User: The target is a DUF1416 domain-containing protein from Actinomycetes.

Target sequence: MTVSEAGSQAVVQGRVTQNGTAVPVGYARLLNSDGEFVAEVPLGEDGGFRFFAAPGNWTLRVLAPGDLRAERAVVASTGKVAEIDVAV

Starting binder: SEELVDKIADKITKLIKKFQKKYGAEDRPIAFGFRIDENGVYLGPINFADPDDERGKKISEELQREIYELIAEVMKEEQ

In silico complex, binder last:
Amino acid sequence: MTVSEAGSQAVVQGRVTQNGTAVPVGYARLLNSDGEFVAEVPLGEDGGFRFFAAPGNWTLRVLAPGDLRAERAVVASTGKVAEIDVAV
Amino acid sequence: SEELVDKIADKITKLIKKFQKKYGAEDRPIAFGFRIDENGVYLGPINFADPDDERGKKISEELQREIYELIAEVMKEEQ
Repeated sequence: MTVSEAGSQAVVQGRVTQNGTAVPVGYARLLNSDGEFVAEVPLGEDGGFRFFAAPGNWTLRVLAPGDLRAERAVVASTGKVAEIDVAV
Repeated sequence: SEELVDKIADKITKLIKKFQKKYGAEDRPIAFGFRIDENGVYLGPINFADPDDERGKKISEELQREIYELIAEVMKEEQ
């Protein structure tokens, strides 16, 4: 099986914006179905985030300065990229 | 370099599966956040086990340390 077959990876990625402008400071988090913290990544300058995740149901939580936050339900599926843009 | 990101992500995934087998945690869904850009490498915290459990906290810290070492090794090879 080659790495070009996306069957071994599930990806959740996207960008965080406010009023159409990238939010370059903050964090994206994945919480499991019990609401427990599993993983976090700082946002990129373009507001970008990327997770490699086990297949299943996750909650994506975004935290940014100014008490900005948002949550989105997301499904990670083997071999697929879940693209989700988050407005705060 | 998406090829570099994919290489590192594959290695991290394999390390996590090794940890899951070692600690009997194959049923715990794991995730990690990882990016590389021109300013550096971005790897956020990973919680391998229940954060309120001291043993789980130590395992998560060990995993995080090994992931950083893995990334450093790969980045050195790219020079």

All structures and outcomes here come from computation, not from laboratory measurement.

What does Gly44Val do? This glycine in a binder loop makes a backbone hydrogen bond with the target's Glu40.

Model: It is predicted to diminish binding, so the starting design remains the template. Val44 rests against Glu40 without the hydrogen bond, and the binder's Pro45 loses both its backbone bond and its packing with Glu40. The loop probably needs a shape that comes more easily to glycine than to branched valine.

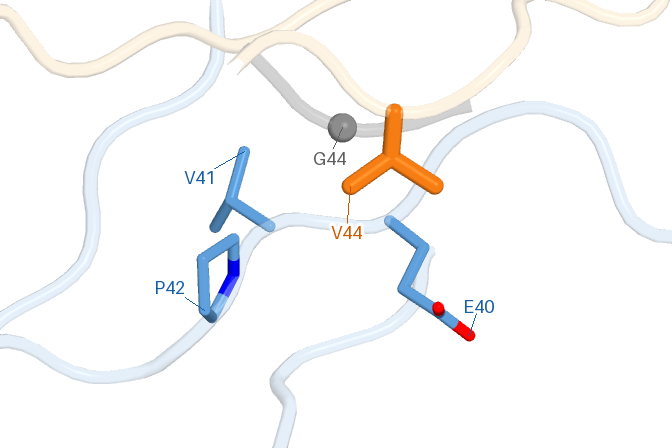
Gly44Val near the target's Glu40, Val41 and Pro42, with the old residue gray, the new one orange and the target blue. The close-ups each come from a single predicted structure, whose polar contacts are dashed; the text follows the consensus of the predictions, so the two can differ.

User: What about Arg35Met, in the binder's first strand? The arginine hydrogen-bonds to the backbone of the target's Pro42.

Model: Predicted binding is essentially unchanged, and the template keeps arginine. Met35 lies against Pro42, so nonpolar contact may make up for the lost bond.

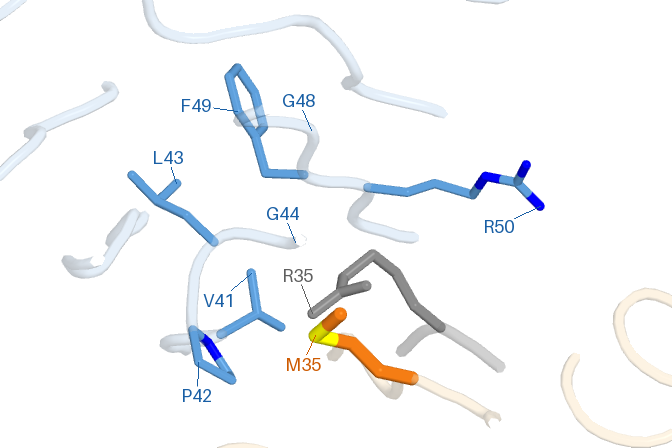
Arg35Met with the target's Pro42, Gly48, Phe49 and Arg50.

User: And Val5Thr, in the binder's first helix? The valine only grazes the target's Arg50 and Phe52.

Model: This edit is predicted to boost binding and enters the template. Thr5 is just as marginal, so its own contacts don't explain the gain. Elsewhere, the binder's Arg35 trades its bond to the target's Pro42 for a salt bridge with Asp46 and packing against Gly48 and Phe49.

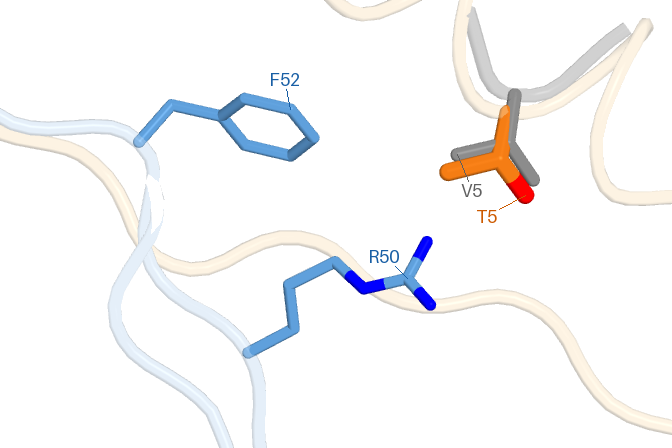
Val5Thr beside the target's Arg50 and Phe52.

User: How do Asp6Phe and Ile30Tyr fare together? The binder's Asp6, in that helix, has no lasting target contact, while Ile30, in the first strand, pairs its backbone with the target's Ala54.

Model: The pair is predicted to boost binding, and both edits are carried forward. Phe6 settles against the target's Ala6, Gln9, Val11 and Phe52, while Tyr30 keeps the backbone bond and adds side-chain contact with Ala54. In the helix, Thr5 now packs against the target's Phe52, and Ala9 and Asp10 engage its Gln9. Burying more surface plausibly outweighs the lost bonds from the binder's Phe34 and Arg35 to the target's Arg50 and Asp46, though neither edit can be credited alone.

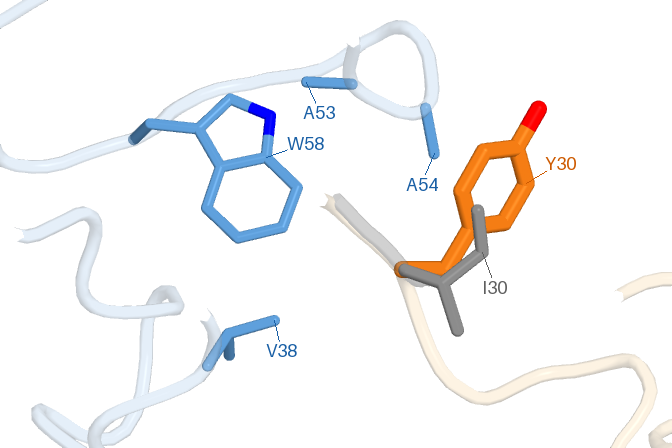
Ile30Tyr with the target's Val38, Ala53, Ala54 and Trp58.

User: What happens with Phe32Met? This residue in the binder's first strand meets the target's Phe52 through both backbone hydrogen bonding and packing.

Model: The edit is predicted to diminish binding, so phenylalanine stays. Met32 keeps both kinds of contact, but the binder's Tyr42 comes away from the target's Pro42. A flat, rigid ring probably fits against Phe52 better than a flexible chain.

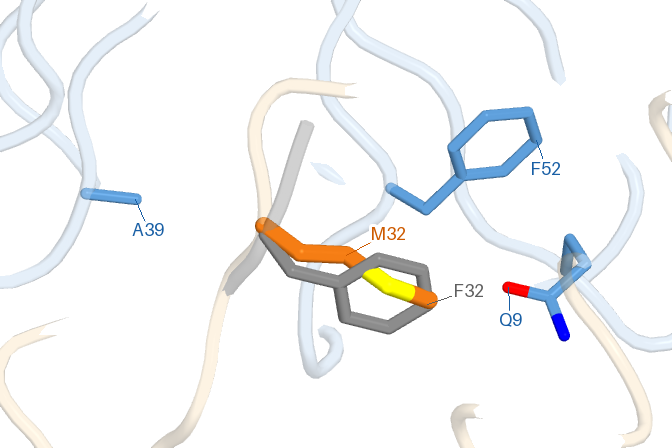
Phe32Met near the target's Gln9, Ala39 and Phe52.

User: Suppose Ala31Met is combined with Phe32Gly. The binder's Ala31 nestles against the target's Ala53 and Trp58, next to where Phe32 meets the target's Phe52.

Model: That is predicted to diminish binding sharply, and the variant is dropped. The binder cannot be placed reliably, so there are no new contacts to interpret. Methionine may crowd a small space, and glycine removes the ring and tends to destabilize strands. Either could be responsible.

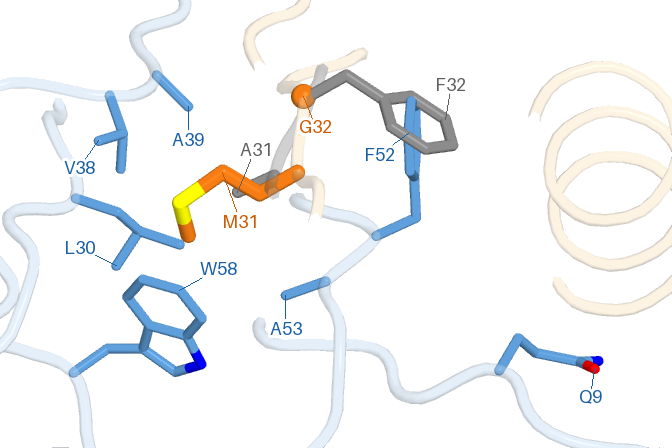
Ala31Met and Phe32Gly with the target's Phe52, Ala53 and Trp58.

User: What about Asp10Glu with Phe32Glu? The binder's helical Asp10 hydrogen-bonds to the target's Gln9, and Phe32 again starts against the target's Phe52.

Model: Together they are predicted to diminish binding greatly, and neither is kept. Glu10 only brushes the target's Gln9, which also loses contact with the binder's Phe6 and Ala9. Glu32 still pairs and packs with Phe52, but burying a charge beside that ring is likely costly. Both edits may contribute.

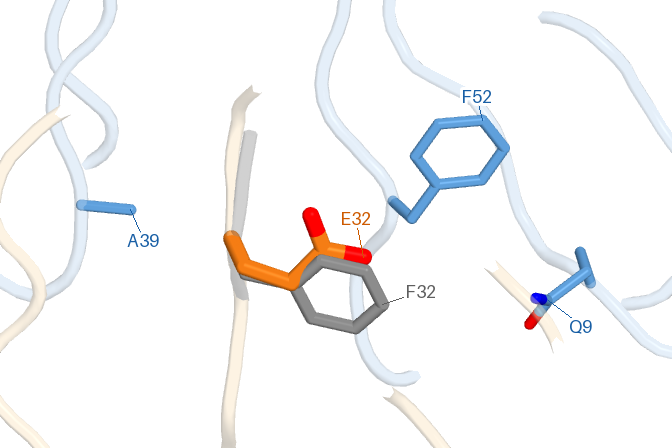
Phe32Glu near the target's Gln9, Ala39 and Phe52.

User: And Ala9Leu? This alanine in the binder's helix sits against the target's Gln9 and Phe52.

Model: Leucine is predicted to diminish binding substantially, so the template holds. Leu9 touches Phe52 but not Gln9. The binder's Glu2 loses its salt bridge with the target's Arg50, and Thr5 and Phe6 lose packing too, suggesting that the larger side chain pushes the helix out of position.

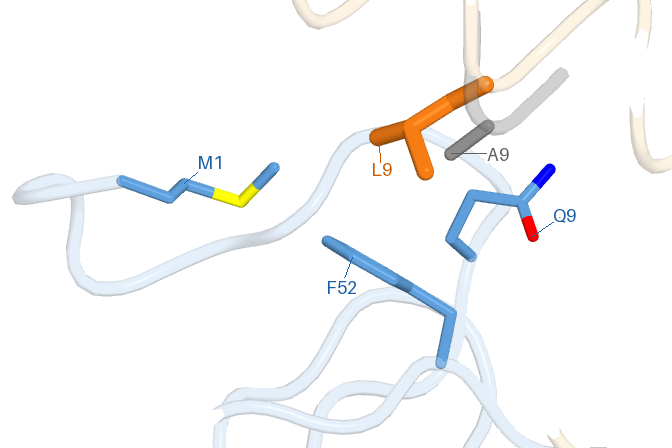
Ala9Leu with the target's Met1, Gln9 and Phe52.

User: What comes of Gly33Ala with Tyr42Glu? Gly33, in the binder's first strand, scarcely reaches the target's Val41, Arg50 and Phe51. Tyr42, in its second strand, leans on the target's Pro42.

Model: This variant is predicted to boost binding and becomes the template. Ala33 packs against Val41 and Phe51, while Glu42 maintains contact with Pro42. The added methyl group may fill a small hydrophobic gap and steady the strand, but the glutamate's share cannot be separated out.

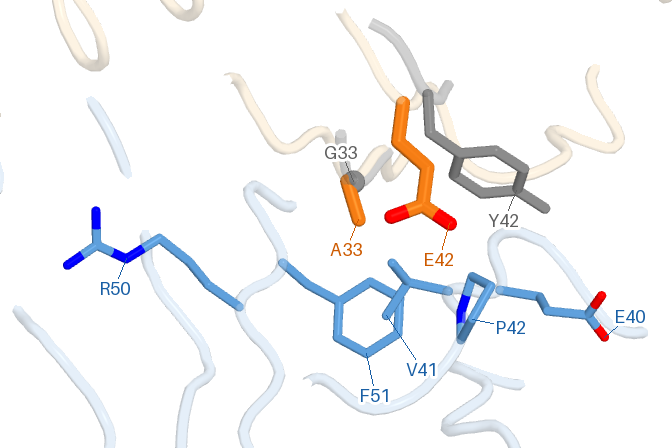
Gly33Ala and Tyr42Glu with the target's Val41, Pro42, Arg50 and Phe51.

User: How does Pro45Gly fare? This proline in the binder's loop packs against the target's Glu40 and makes a backbone hydrogen bond with it.

Model: It makes little difference to predicted binding, and proline is retained. Gly45 loses the packing but preserves the bond, so the backbone seems to matter more here than the ring.

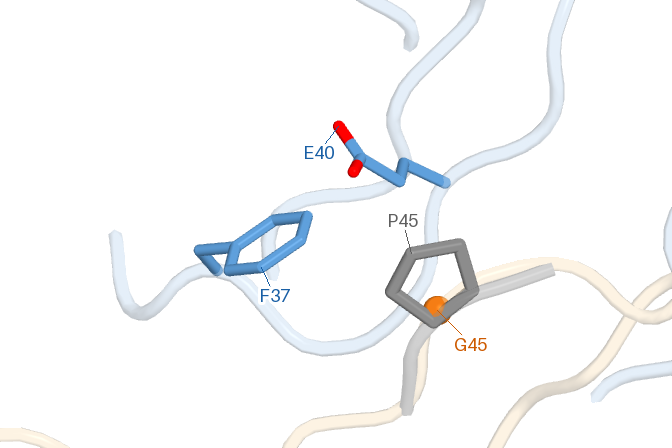
Pro45Gly beside the target's Phe37 and Glu40.

User: What if Pro45Gly, at that Glu40 contact, comes with Asn47Ser? The binder's Asn47, in the same loop, packs against the target's Phe37 and Val38 and hydrogen-bonds to both their backbones.

Model: Predicted binding again stays level, leaving the template as it is. Gly45 holds its backbone bond. Ser47 keeps the packing and the backbone pairing with Val38, while the lost bond to Phe37 appears dispensable.

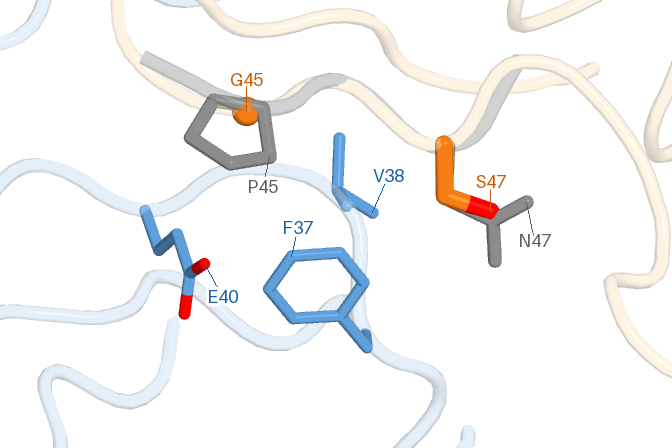
Pro45Gly and Asn47Ser with the target's Phe37, Val38 and Glu40.

User: And Phe32Leu with Glu42Arg? These binder residues lie against the target's Phe52 and Pro42, respectively.

Model: The combination is predicted to diminish binding severely and is set aside. Leu32 keeps its pairing and packing with Phe52, but Arg42 finds no stable partner, and the binder's Arg28 loses a salt bridge with the target's Glu36. The result fits a preference for a ring at position 32, although the charge reversal could also be to blame.

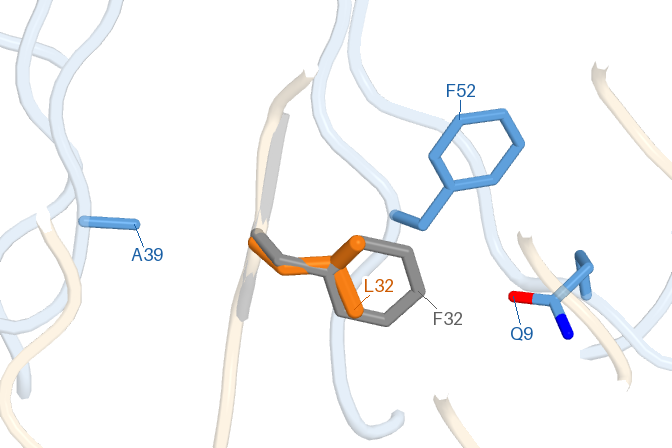
Phe32Leu near the target's Gln9, Ala39 and Phe52.

User: What does Phe6Leu do? The binder's Phe6 covers the target's Ala6, Gln9, Val11 and Phe52.

Model: No clear change in binding is predicted, so Phe6 remains. Leucine reaches only Ala6 and Gln9, suggesting that a smaller hydrophobic side chain suffices in this template.

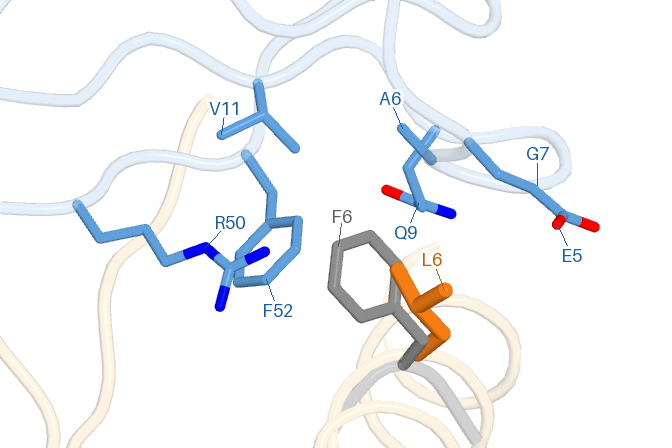
Phe6Leu with the target's Ala6, Gln9, Val11 and Phe52.

User: Suppose Phe6Leu, on that same patch, is paired with Ala9Thr, where the binder's alanine touches the target's Gln9 and Phe52.

Model: This pair is predicted to diminish binding and is not adopted. Thr9 keeps both contacts, but Leu6 now merely skims the target's Val3 and Glu5. The binder's Glu2 and Asp10 also lose their bonds to the target's Arg50 and Gln9. Since Phe6Leu alone is tolerated, threonine is the likely cause, at least in this pairing, perhaps because its branch shifts the helix.

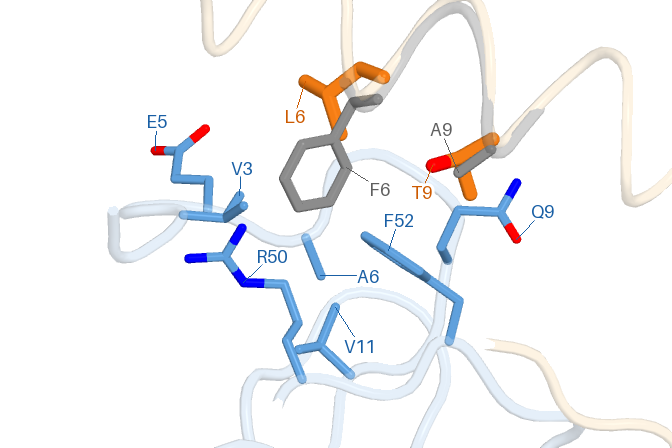
Phe6Leu and Ala9Thr with the target's Val3, Glu5, Gln9 and Phe52.

User: How about Ala33Leu with Ile46Phe? The binder's Ala33 fits against the target's Val41 and Phe51, while Ile46, in the loop, has only slight contact with the target's Val38.

Model: These edits are predicted to diminish binding markedly, so both are discarded. Leu33 touches Val41 and Arg50 but misses Phe51, and Phe46 meets the target's Ala39. The binder's Arg35, Glu42 and Asn47 all lose contacts, as though extra bulk at one or both sites pries the surfaces apart.

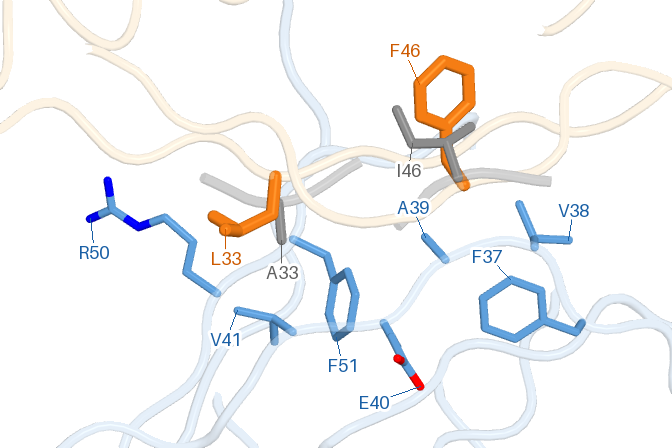
Ala33Leu and Ile46Phe with the target's Ala39, Val41, Arg50 and Phe51.

User: What about Ala9Asn, again replacing the binder's alanine against the target's Gln9 and Phe52?

Model: Asparagine is predicted to diminish binding steeply, and alanine stays. Asn9 keeps both contacts and even hydrogen-bonds to Gln9, but the binder's Phe6 and Asp10 lose their hold on that residue. Taken with leucine and threonine, this suggests there is little room here, whatever the polarity.

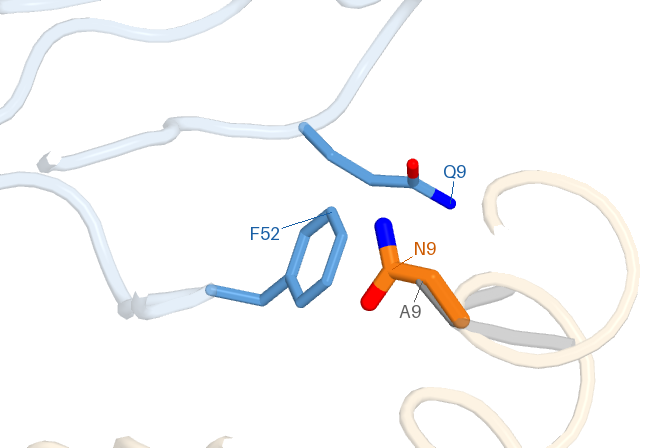
Ala9Asn beside the target's Gln9 and Phe52.

User: And Tyr30Trp with Pro45Arg? The binder's Tyr30 and Pro45 each pack and make a backbone bond, with the target's Ala54 and Glu40, respectively.

Model: Predicted binding holds roughly steady, and the template is unchanged. Both residues keep those contacts, while Trp30 also reaches the target's Ala53 and Arg45 its Phe37. The sites seem able to accept larger side chains, with no evident benefit from the pair.

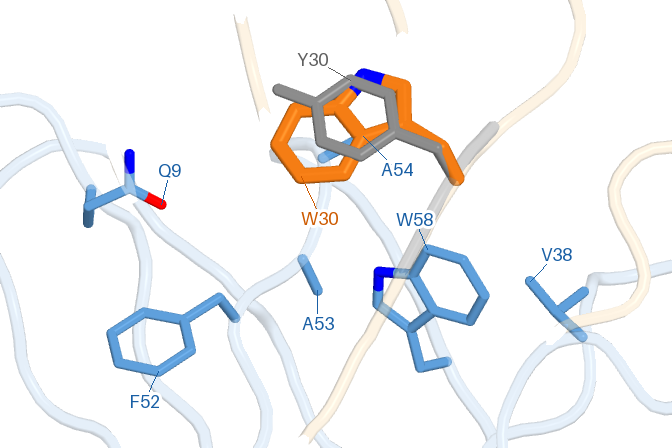
Tyr30Trp with the target's Phe52, Ala53, Ala54 and Trp58.

User: Which design is best overall?

Model: It is the template carrying Val5Thr, Asp6Phe, Ile30Tyr, Gly33Ala and Tyr42Glu. It is predicted to bind far better than the starting design, and its interface is modelled with confidence.

Final binder: SEELTFKIADKITKLIKKFQKKYGAEDRPYAFAFRIDENGVELGPINFADPDDERGKKISEELQREIYELIAEVMKEEQ

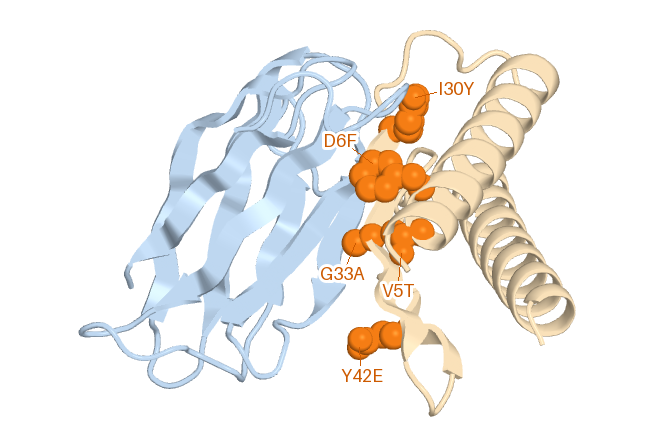
The final complex, with the target pale blue, the binder pale orange and the side chains that differ from the start as orange spheres.

User: What does this target want from a binder?

Model: The predictions favor a strand that pairs with the target's backbone at Phe52 and Ala54, with a helix lying closely over its Gln9 and Phe52. In the binder's strand, they favor phenylalanine at 32, flanked by alanines at 31 and 33 that fit against the target's Trp58 and Phe51. Tyrosine or tryptophan suits 30, though the evidence for positions 30, 31 and 33 comes from paired edits.

In the binder's helix, they favor alanine at 9 and phenylalanine or leucine at 6. Threonine is preferred to valine at 5, and the best design keeps Glu2 and Asp10 bonded to the target's Arg50 and Gln9. The binder's loop does best with glycine at 44 and intact backbone bonds to the target's Glu40 and Val38, while side chains at 35, 45 and 47 have some freedom.

The predictions argue against replacing the binder's Phe32, enlarging Ala9 or putting valine at 44 and, less certainly, against added bulk at 31, 33 or 46 and arginine at 42.